Student: What surface does this minibinder cover on its target, the phage minor structural protein GP20 from Anaerocolumna?
Target sequence: MKKKQLLQLGLTEEISIKVLALYKEEQSVFIPKARFDEINQKKKELEWQVMHQKEQIDEMRGSNLICQKLKEEMLGLLWQAGQEKKKDEEKYRDVLLYSLLLERLSSYKYAELIFEKMDKQRLVLTPEGEVLGAEEEIERVRTAYQELFGLKNK
Starting binder: STFAENARALGRFIRRHARNDEEYDLTRRYERAIREGDLAEFVFVILNLGNIYKKTLPESEFQEFSDAATKLGRQLVAARRERDAAERQ

Computed backbone of the complex, before any changes:
């Protein structure tokens, strides 16, 4: 917008100067096109990244549900086999106990050895699926066998 | 027929994905569990692999593993029931 254009519309010079001052003041809040395009491109890149992260989270949730169903199927098979043949019941109880503790122990490099050192007679399975006595036994094993509690992280 | 084929297919899947000493050991234990019909060892191996695979495999491949393991586990139980019934007679 130029002063000449305002004069051609019939505005006085004094009014045209005031209009230009207001227009320039309003323009001071605008971002140059090149900067706007850069910001807009970065926004699109971030939106793409957020969308992909959401997809990864949804996939992780799906994988956890699959794992839970697999666990239920496998333990159901053991339960049925143990009910049909008592001599196998003790073997299947150990697998059941380990599976319920797996998330708690699986971060350690020697999770199976930690479980082996636990006194399974001090563990009690509740109807809610909790293993009573597990925290106490894990701490007992930690005190006696600190070397087993290294994390898998390399 | 289908048991042997399913056991070999799952075995190839497990061996193909093994990347460290823990997973190599689980592969050997899987093969032993299949040879011996050891349900407890089979379930132990499958649950450990399941915990690993939920973190390391795409969801679709993990679903494939889960379906194959469930199918094979049911076949193992059915075979044990037949052997146990035969032993009672």
């Amino acid at each position: 917008m130029k002063k000449k254009q305002l004069l051609q519309l019939g505005l006085t010079e004094e009014i045209s100067i005031k209009v230009l001052a207001l227009y320039k003041e309003e323009q001071s809040v605008f971002i140059p096109k090149a900067r706007f395009d850069e910001i807009n491109q970065k926004k699109k890149e971030l939106e793409w990244q957020v969308m992909h992260q959401k997809e990864q989270i949804d996939e992780m949730r799906g994988s956890n549900l699959i794992c839970q169903k697999l666990k239920e199927e496998m333990l159901g098979l053991l339960w049925q086999a143990g009910q049909e043949k008592k001599k196998d019941e003790e073997k299947y109880r150990d697998v059941l106990l380990y599976s319920l503790l797996l998330e708690r122990l699986s971060s350690y490099k020697y999770a199976e050895l930690i479980f082996e050192k636990m006194d399974k007679q001090r563990l009690v399975l509740t109807p809610e699926g909790e293993v009573l006595g597990a925290e106490e036994e894990i701490e007992r094993v930690r005190t006696a066998y600190q070397e087993l509690f290294g994390l898998k992280n390399k | 027929s289908t048991f042997a084929e399913n056991a070999r297919a799952l075995g190839r899947f497990i061996r193909r994905h093994a990347r460290n000493d823990e997973e190599y050991d689980l592969t050997r234990r899987y093969e032993r569990a299949i040879r011996e019909g050891d349900l407890a060892e089979f379930v132990f191996v499958i649950l450990n692999l399941g915990n690993i695979y939920k973190k390391t495999l795409p969801e679709s491949e993990f679903q494939e593993f889960s379906d194959a393991a469930t199918k094979l586990g049911r076949q193992l139980v059915a075979a044990r029931r037949e052997r146990d019934a035969a032993e009672r007679q």

Tutor: A long, mostly helical surface. Binder helices 3 and 4 lie along the target's hydrophobic I66, L70, M74, L77 and L78, and helix 3 also reaches V95, Y98 and L102. Charged residues border this area. All structures and binding outcomes here come from computation, not measurement.

Student: What does R29K do in binder helix 2?

Tutor: It is predicted to be neutral. Lysine keeps arginine's salt bridge to target E112, so either positive side chain seems to serve. The starting binder remains the working design.

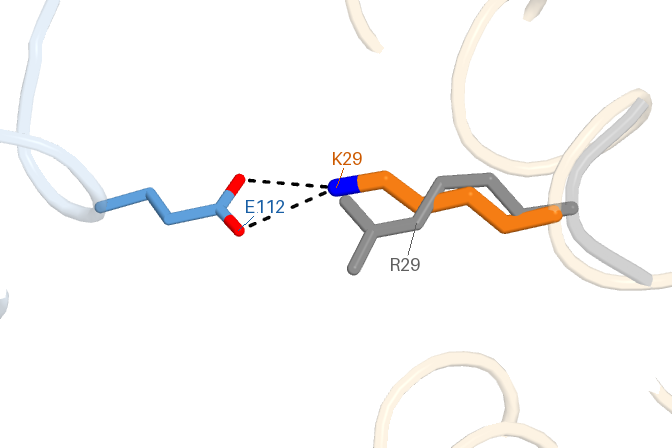
R29K beside target E112, with the old side chain gray, the new one orange and target residues blue. Throughout, dashed lines are the polar contacts of just the one model drawn; the text follows the consensus of the predictions, so the two can differ.

Student: What about F42L/N48G/K54R in helix 3?

Tutor: That is predicted to be severely damaging. Originally F42 rests on target M74, N48 hydrogen-bonds to Y98, and K54 meets C67 and pairs with E103. The mutant cannot be placed reliably, so its contacts are unknown. Glycine may loosen the helix, but no single mutation can be blamed.

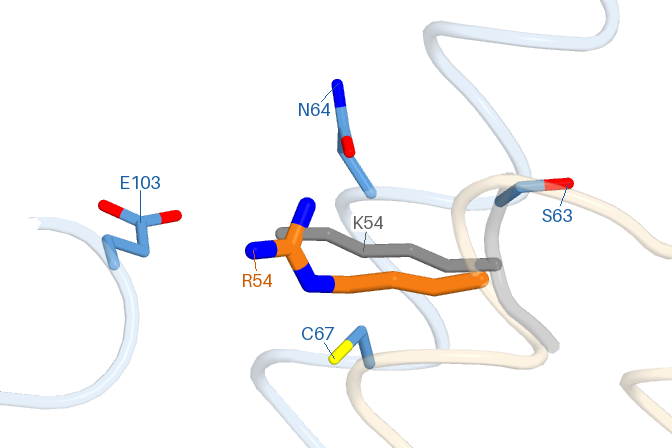
K54R, overlaid on the earlier design's pose, with target S63, N64, C67 and E103.

Student: And F44W/N51Q/R74Q?

Tutor: The set is predicted to be tolerated, without gain. Tryptophan keeps phenylalanine's contacts with target Y98 and E112 and adds V95 and F115. Q51 retains target L102 but loses the hydrogen bond to S106, and Q74 gives up the salt bridge to E73. Gains and losses may cancel.

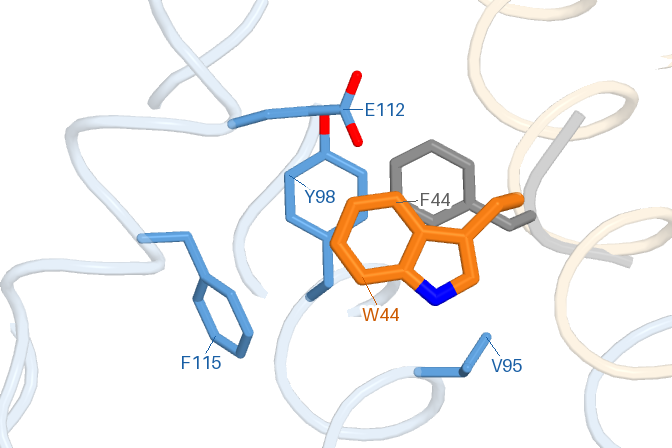
F44W among target V95, Y98, E112 and F115.

Student: How does F44V/D84E/E87D fare?

Tutor: The modelled interaction is about unchanged. V44 reaches only target V95, while binder N48 gains a hydrogen bond to E112. Binder E84 keeps the salt bridge to K85 but nears the target's like-charged E84, and D87 loses a faint contact with K85. An aromatic ring at 44 appears dispensable.

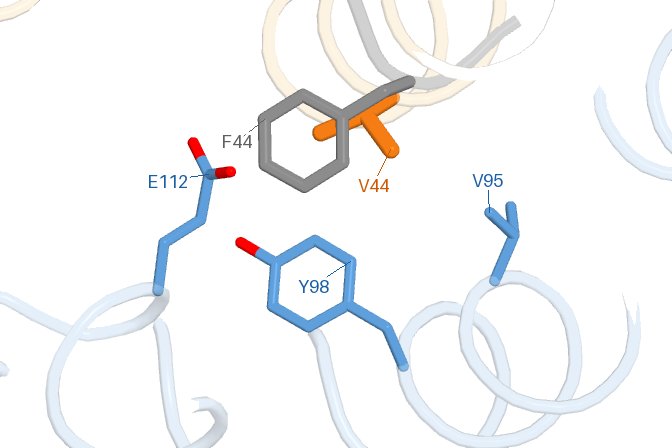
F44V with target V95, Y98 and E112.

Student: What happens with V43M alone?

Tutor: It is predicted to be deleterious. Valine in helix 3 sits against target M74, L78 and V95. Methionine trades V95 for L77, binder L47 loses M74, and binder F44 picks up new neighbors. The longer chain probably disturbs a snug fit, so valine stays.

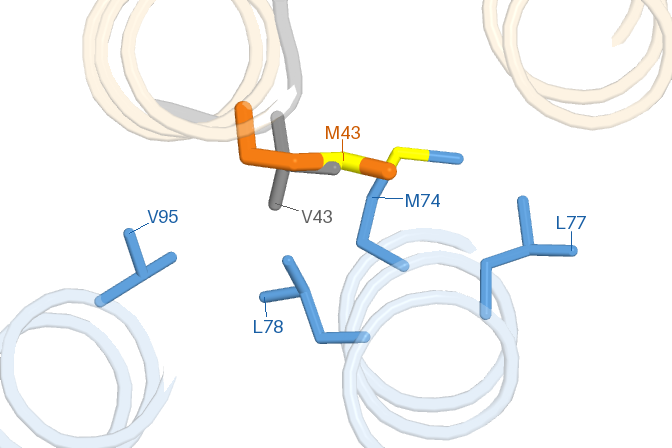
V43M with target M74, L77, L78 and V95.

Student: And E22I/L47F/N51S?

Tutor: The modelled interaction gets weaker. I22 cannot form glutamate's salt bridge to target K152, and the short S51 loses L102 and S106. F47 adds target L75 to K71 and M74, while binder F44 loses E112. The lost contacts may outweigh the added one.

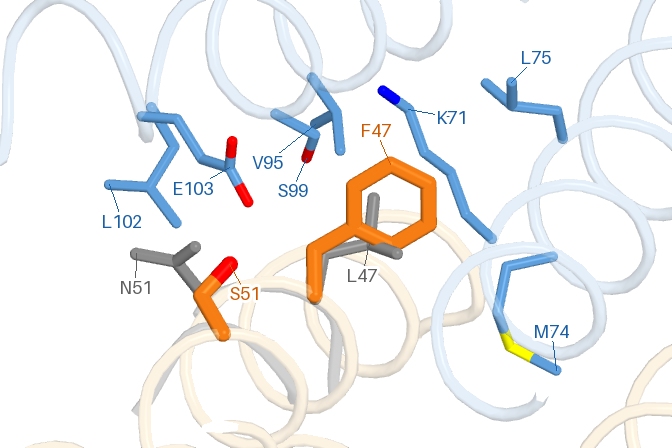
L47F and N51S with target K71, M74, L75, V95, S99, L102 and E103.

Student: What does E87D do by itself?

Tutor: It is predicted to be neutral. Glutamate at the end of helix 4 only grazes target K85, and aspartate makes no lasting contact, so there is apparently little to lose.

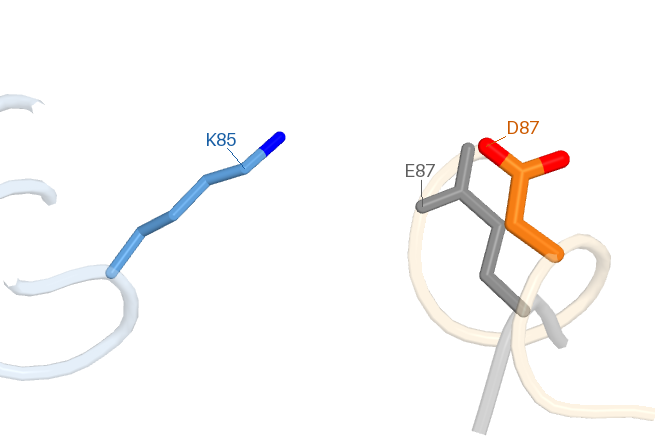
E87D near target K85.

Student: What about L39A/A40V/A69P?

Tutor: That is computed to be unfavorable. A39 nearly loses leucine's contact with target L78, and V40 keeps K91 but not Y92. P69 moves closer to target L70 and M74, but proline may distort helix 4, where S66 loses L70 and R74 loses its salt bridge to E73.

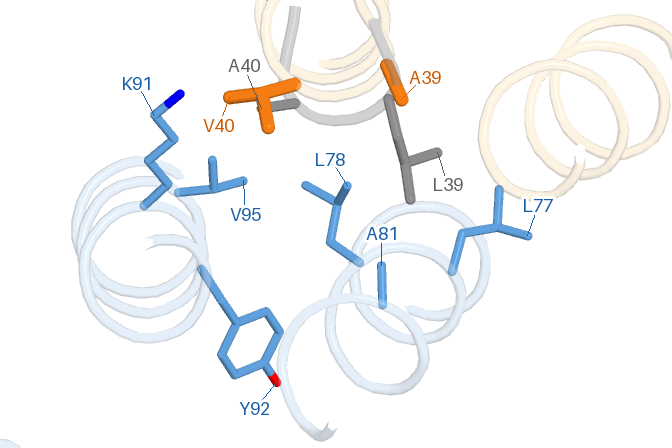
A40V and L39A with target L77, L78, A81, K91, Y92 and V95.

Student: And N51Y/T70I?

Tutor: The pair is predicted to be tolerated, no more. Y51 spreads across target L102, E103 and S106 without asparagine's hydrogen bond. I70 adds target K69 and L70 to E73, while binder S66 loses L70. Broader contact brings no clear gain, so the working design is still the starting binder.

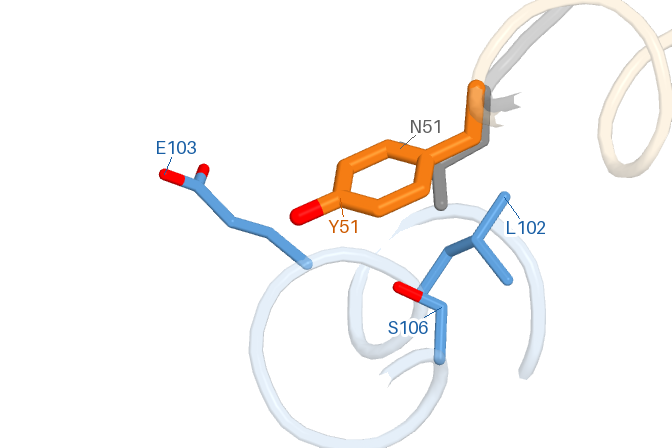
N51Y beside target L102, E103 and S106.

Student: How about L39I/A69V/D84N?

Tutor: The modelled interaction gets much weaker. I39 shifts from target L78 to L77 and A81, and V69 settles against L70 and M74. Uncharged N84 replaces the salt bridge to target K85 with a hydrogen bond to E84. Losing L78 or the charge pair could matter, but the effects cannot be separated.

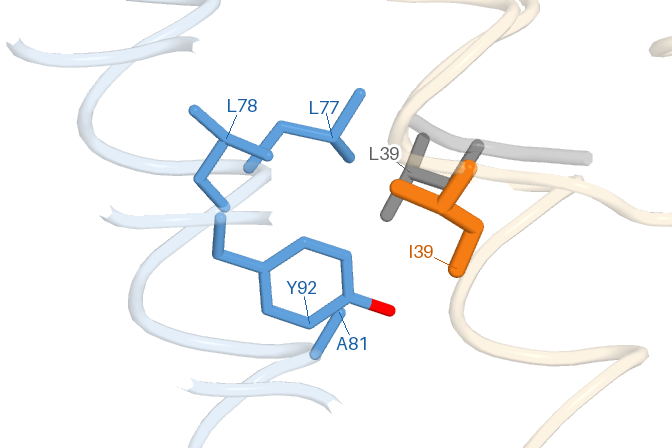
L39I with target L77, L78, A81 and Y92.

Student: What does L39F/N51Y give?

Tutor: It is predicted to be damaging. F39 adds target L77 and A81 to L78, and Y51 covers its earlier patch, now hydrogen-bonding to E103. However, binder A40 loses Y92 and F44 loses E112. Since tyrosine was tolerated alongside T70I, suspicion falls on F39.

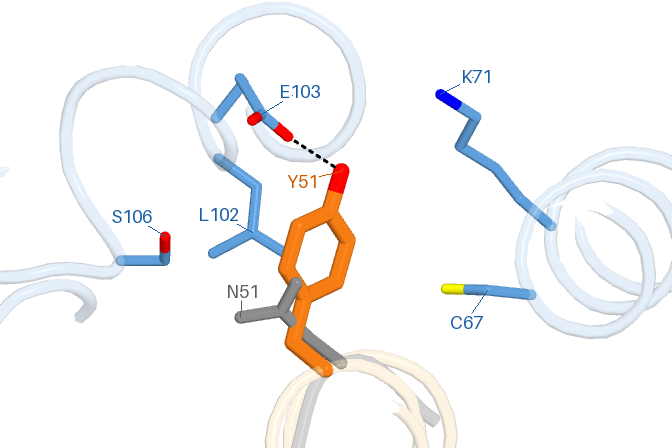
N51Y with target C67, K71, L102, E103 and S106.

Student: And E59L, at the start of helix 4?

Tutor: It is predicted to be neutral. Leucine keeps target G62 and I66 and adds S63, but the backbone hydrogen bond to the target's E59 goes, as do the A40 and R80 contacts with target Y92. The position seems permissive.

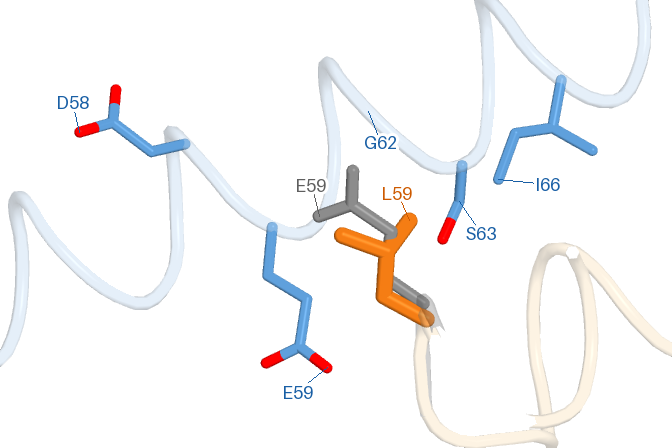
E59L with target D58, E59, G62, S63 and I66.

Student: What about F44M/N51Y/V77F?

Tutor: This is predicted to be beneficial and becomes the working design. Flexible M44 adds target V95 to Y98 and E112. Y51 lies across L102 and hydrogen-bonds to E103 and S106, a patch that plausibly suits a ring with a hydroxyl. F77 extends from target L77 to Q80 and A81. Binder N48 and K54 gain hydrogen bonds to E112 and N64, though contacts with Y92 go. The credit belongs to the combination.

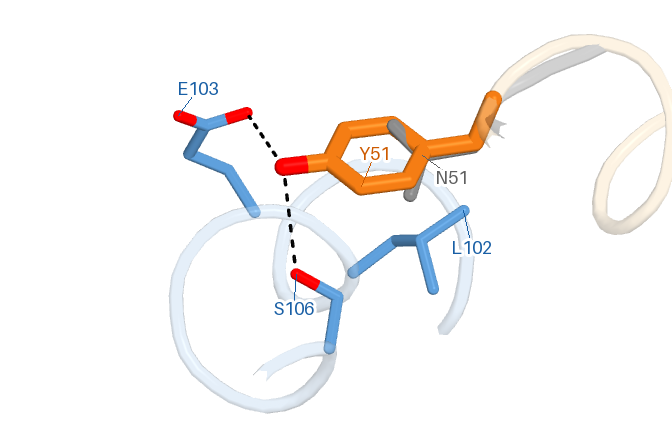
N51Y against target L102, E103 and S106.

Student: What does F62A do to that design?

Tutor: The modelled interaction gets stronger, so alanine is carried forward. Phenylalanine in helix 4 touches target S63, I66 and C67, whereas alanine just brushes I66. Lost contacts do not explain a gain; perhaps the ring keeps the helices from settling together.

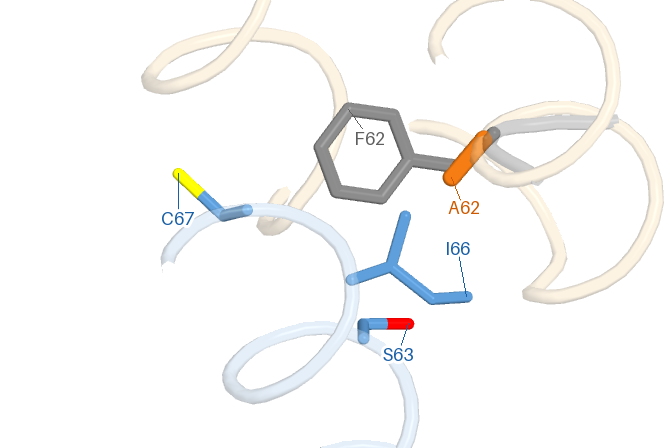
F62A with target S63, I66 and C67.

Student: And D25R/L39F/A62F?

Tutor: That is computed to be unfavorable. Neither residue at 25, in helix 2, holds a contact with the target. F39 adds target L77 to L78, F62 regains its old neighbors, and binder F42 loses M74. Either ring could be responsible, and the working design is unchanged.

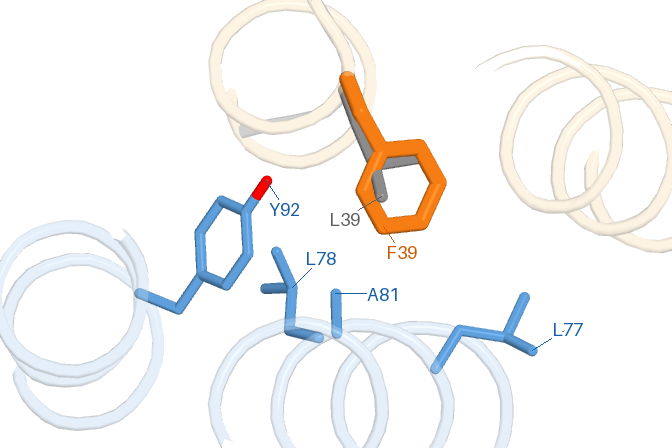
L39F with target L77, L78, A81 and Y92.

Student: How does L47I/K54Q fare?

Tutor: It is predicted to be advantageous, and both mutations enter the working design. I47 keeps target K71 and exchanges M74 for L75 and S99. Q54 stays against N64 and C67, but its hydrogen bond goes to Q68 where lysine's went to N64. The backbones of binder L57 and E59 now hydrogen-bond to target S63, which A62 also touches. This end may seat more closely, though neither mutation is isolated.

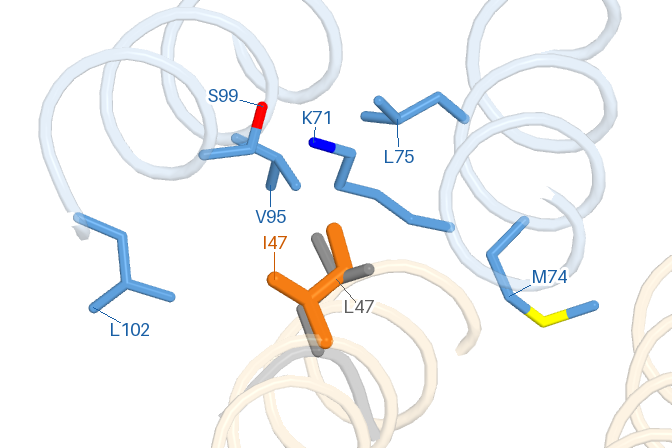
L47I with target K71, M74, L75, V95, S99 and L102.

Student: What about L39F alone?

Tutor: It is predicted to be strongly deleterious. The ring again adds target L77 to L78, but binder F42 and I46 lose M74, and I47 loses K71. New contacts from binder A40 to Y92 and E87 to K85 do not compensate. The ring probably pushes helix 3 out of position, so leucine stays.

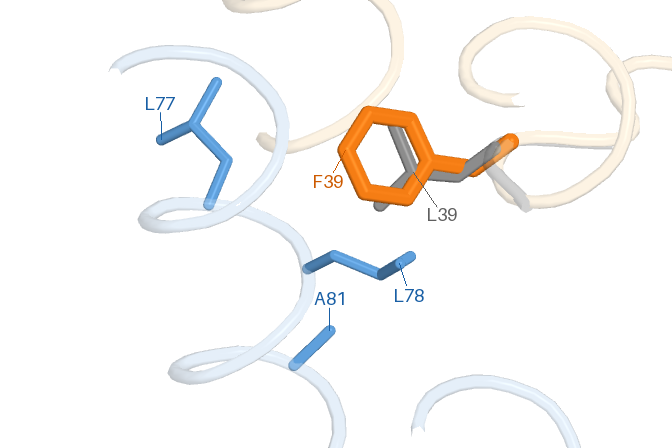
L39F with target L77, L78 and A81.

Student: And A62F alone?

Tutor: The modelled interaction gets weaker. Phenylalanine adds target C67 to S63 and I66, but the hydrogen bonds from binder Q54 to Q68 and L57 to S63 disappear, along with I47's contact with K71. This supports the idea that bulk here obstructs a close approach.

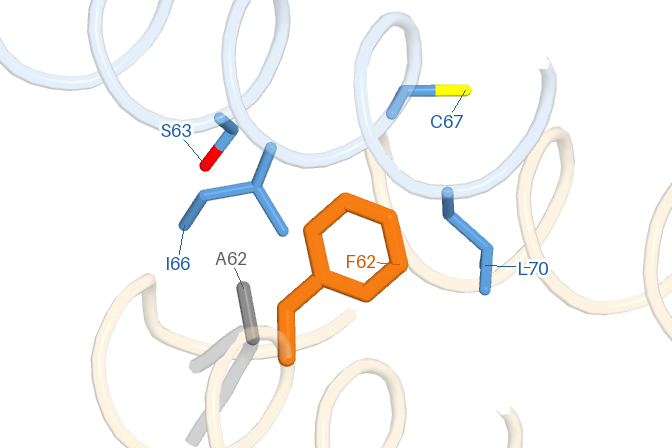
A62F with target S63, I66, C67 and L70.

Student: Which design comes out best overall?

Tutor: The one carrying F44M/L47I/N51Y/K54Q/F62A/V77F. Its predicted binding is far better than the starting binder's, and its interface is modelled with confidence.
Final sequence: STFAENARALGRFIRRHARNDEEYDLTRRYERAIREGDLAEFVMVIINLGYIYQKTLPESEAQEFSDAATKLGRQLFAARRERDAAERQ

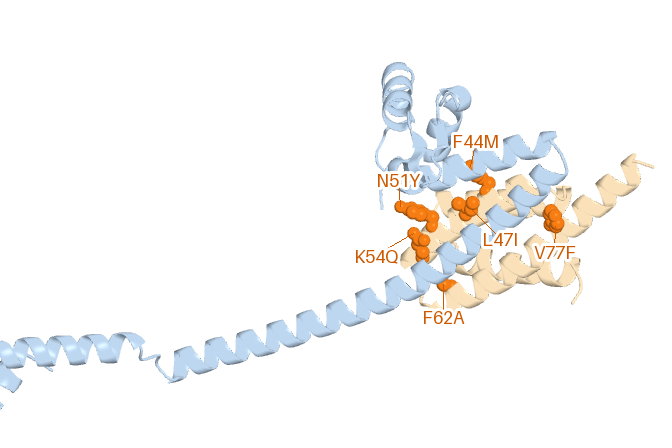
The final complex, with the target pale blue, the binder pale orange and side chains that differ from the start as orange spheres.

Student: So what does this target want from a binder?

Tutor: The predictions favor a closely fitted hydrophobic center: binder L39 on target L78, V43 on M74 and L78, and F42 and I46 on M74, with I46 and F65 covering L70. They also favor a small residue at 62, beside target S63 and I66.

In combination, they favor methionine at 44 against target V95 and Y98, tyrosine at 51 across L102, E103 and S106, and phenylalanine at 77 by L77, Q80 and A81. Isoleucine at 47, near target L75, works together with glutamine at 54, which hydrogen-bonds to Q68. The best design also retains salt bridges from binder E22, R29, R74 and D84 to target K152, E112, E73 and K85, respectively, while positions 59 and 87 appear forgiving.

The predictions argue against phenylalanine at 39 or 62 and methionine at 43, and less certainly against glycine at 48 or proline at 69. A larger side chain that gains contacts here can cost its neighbors theirs.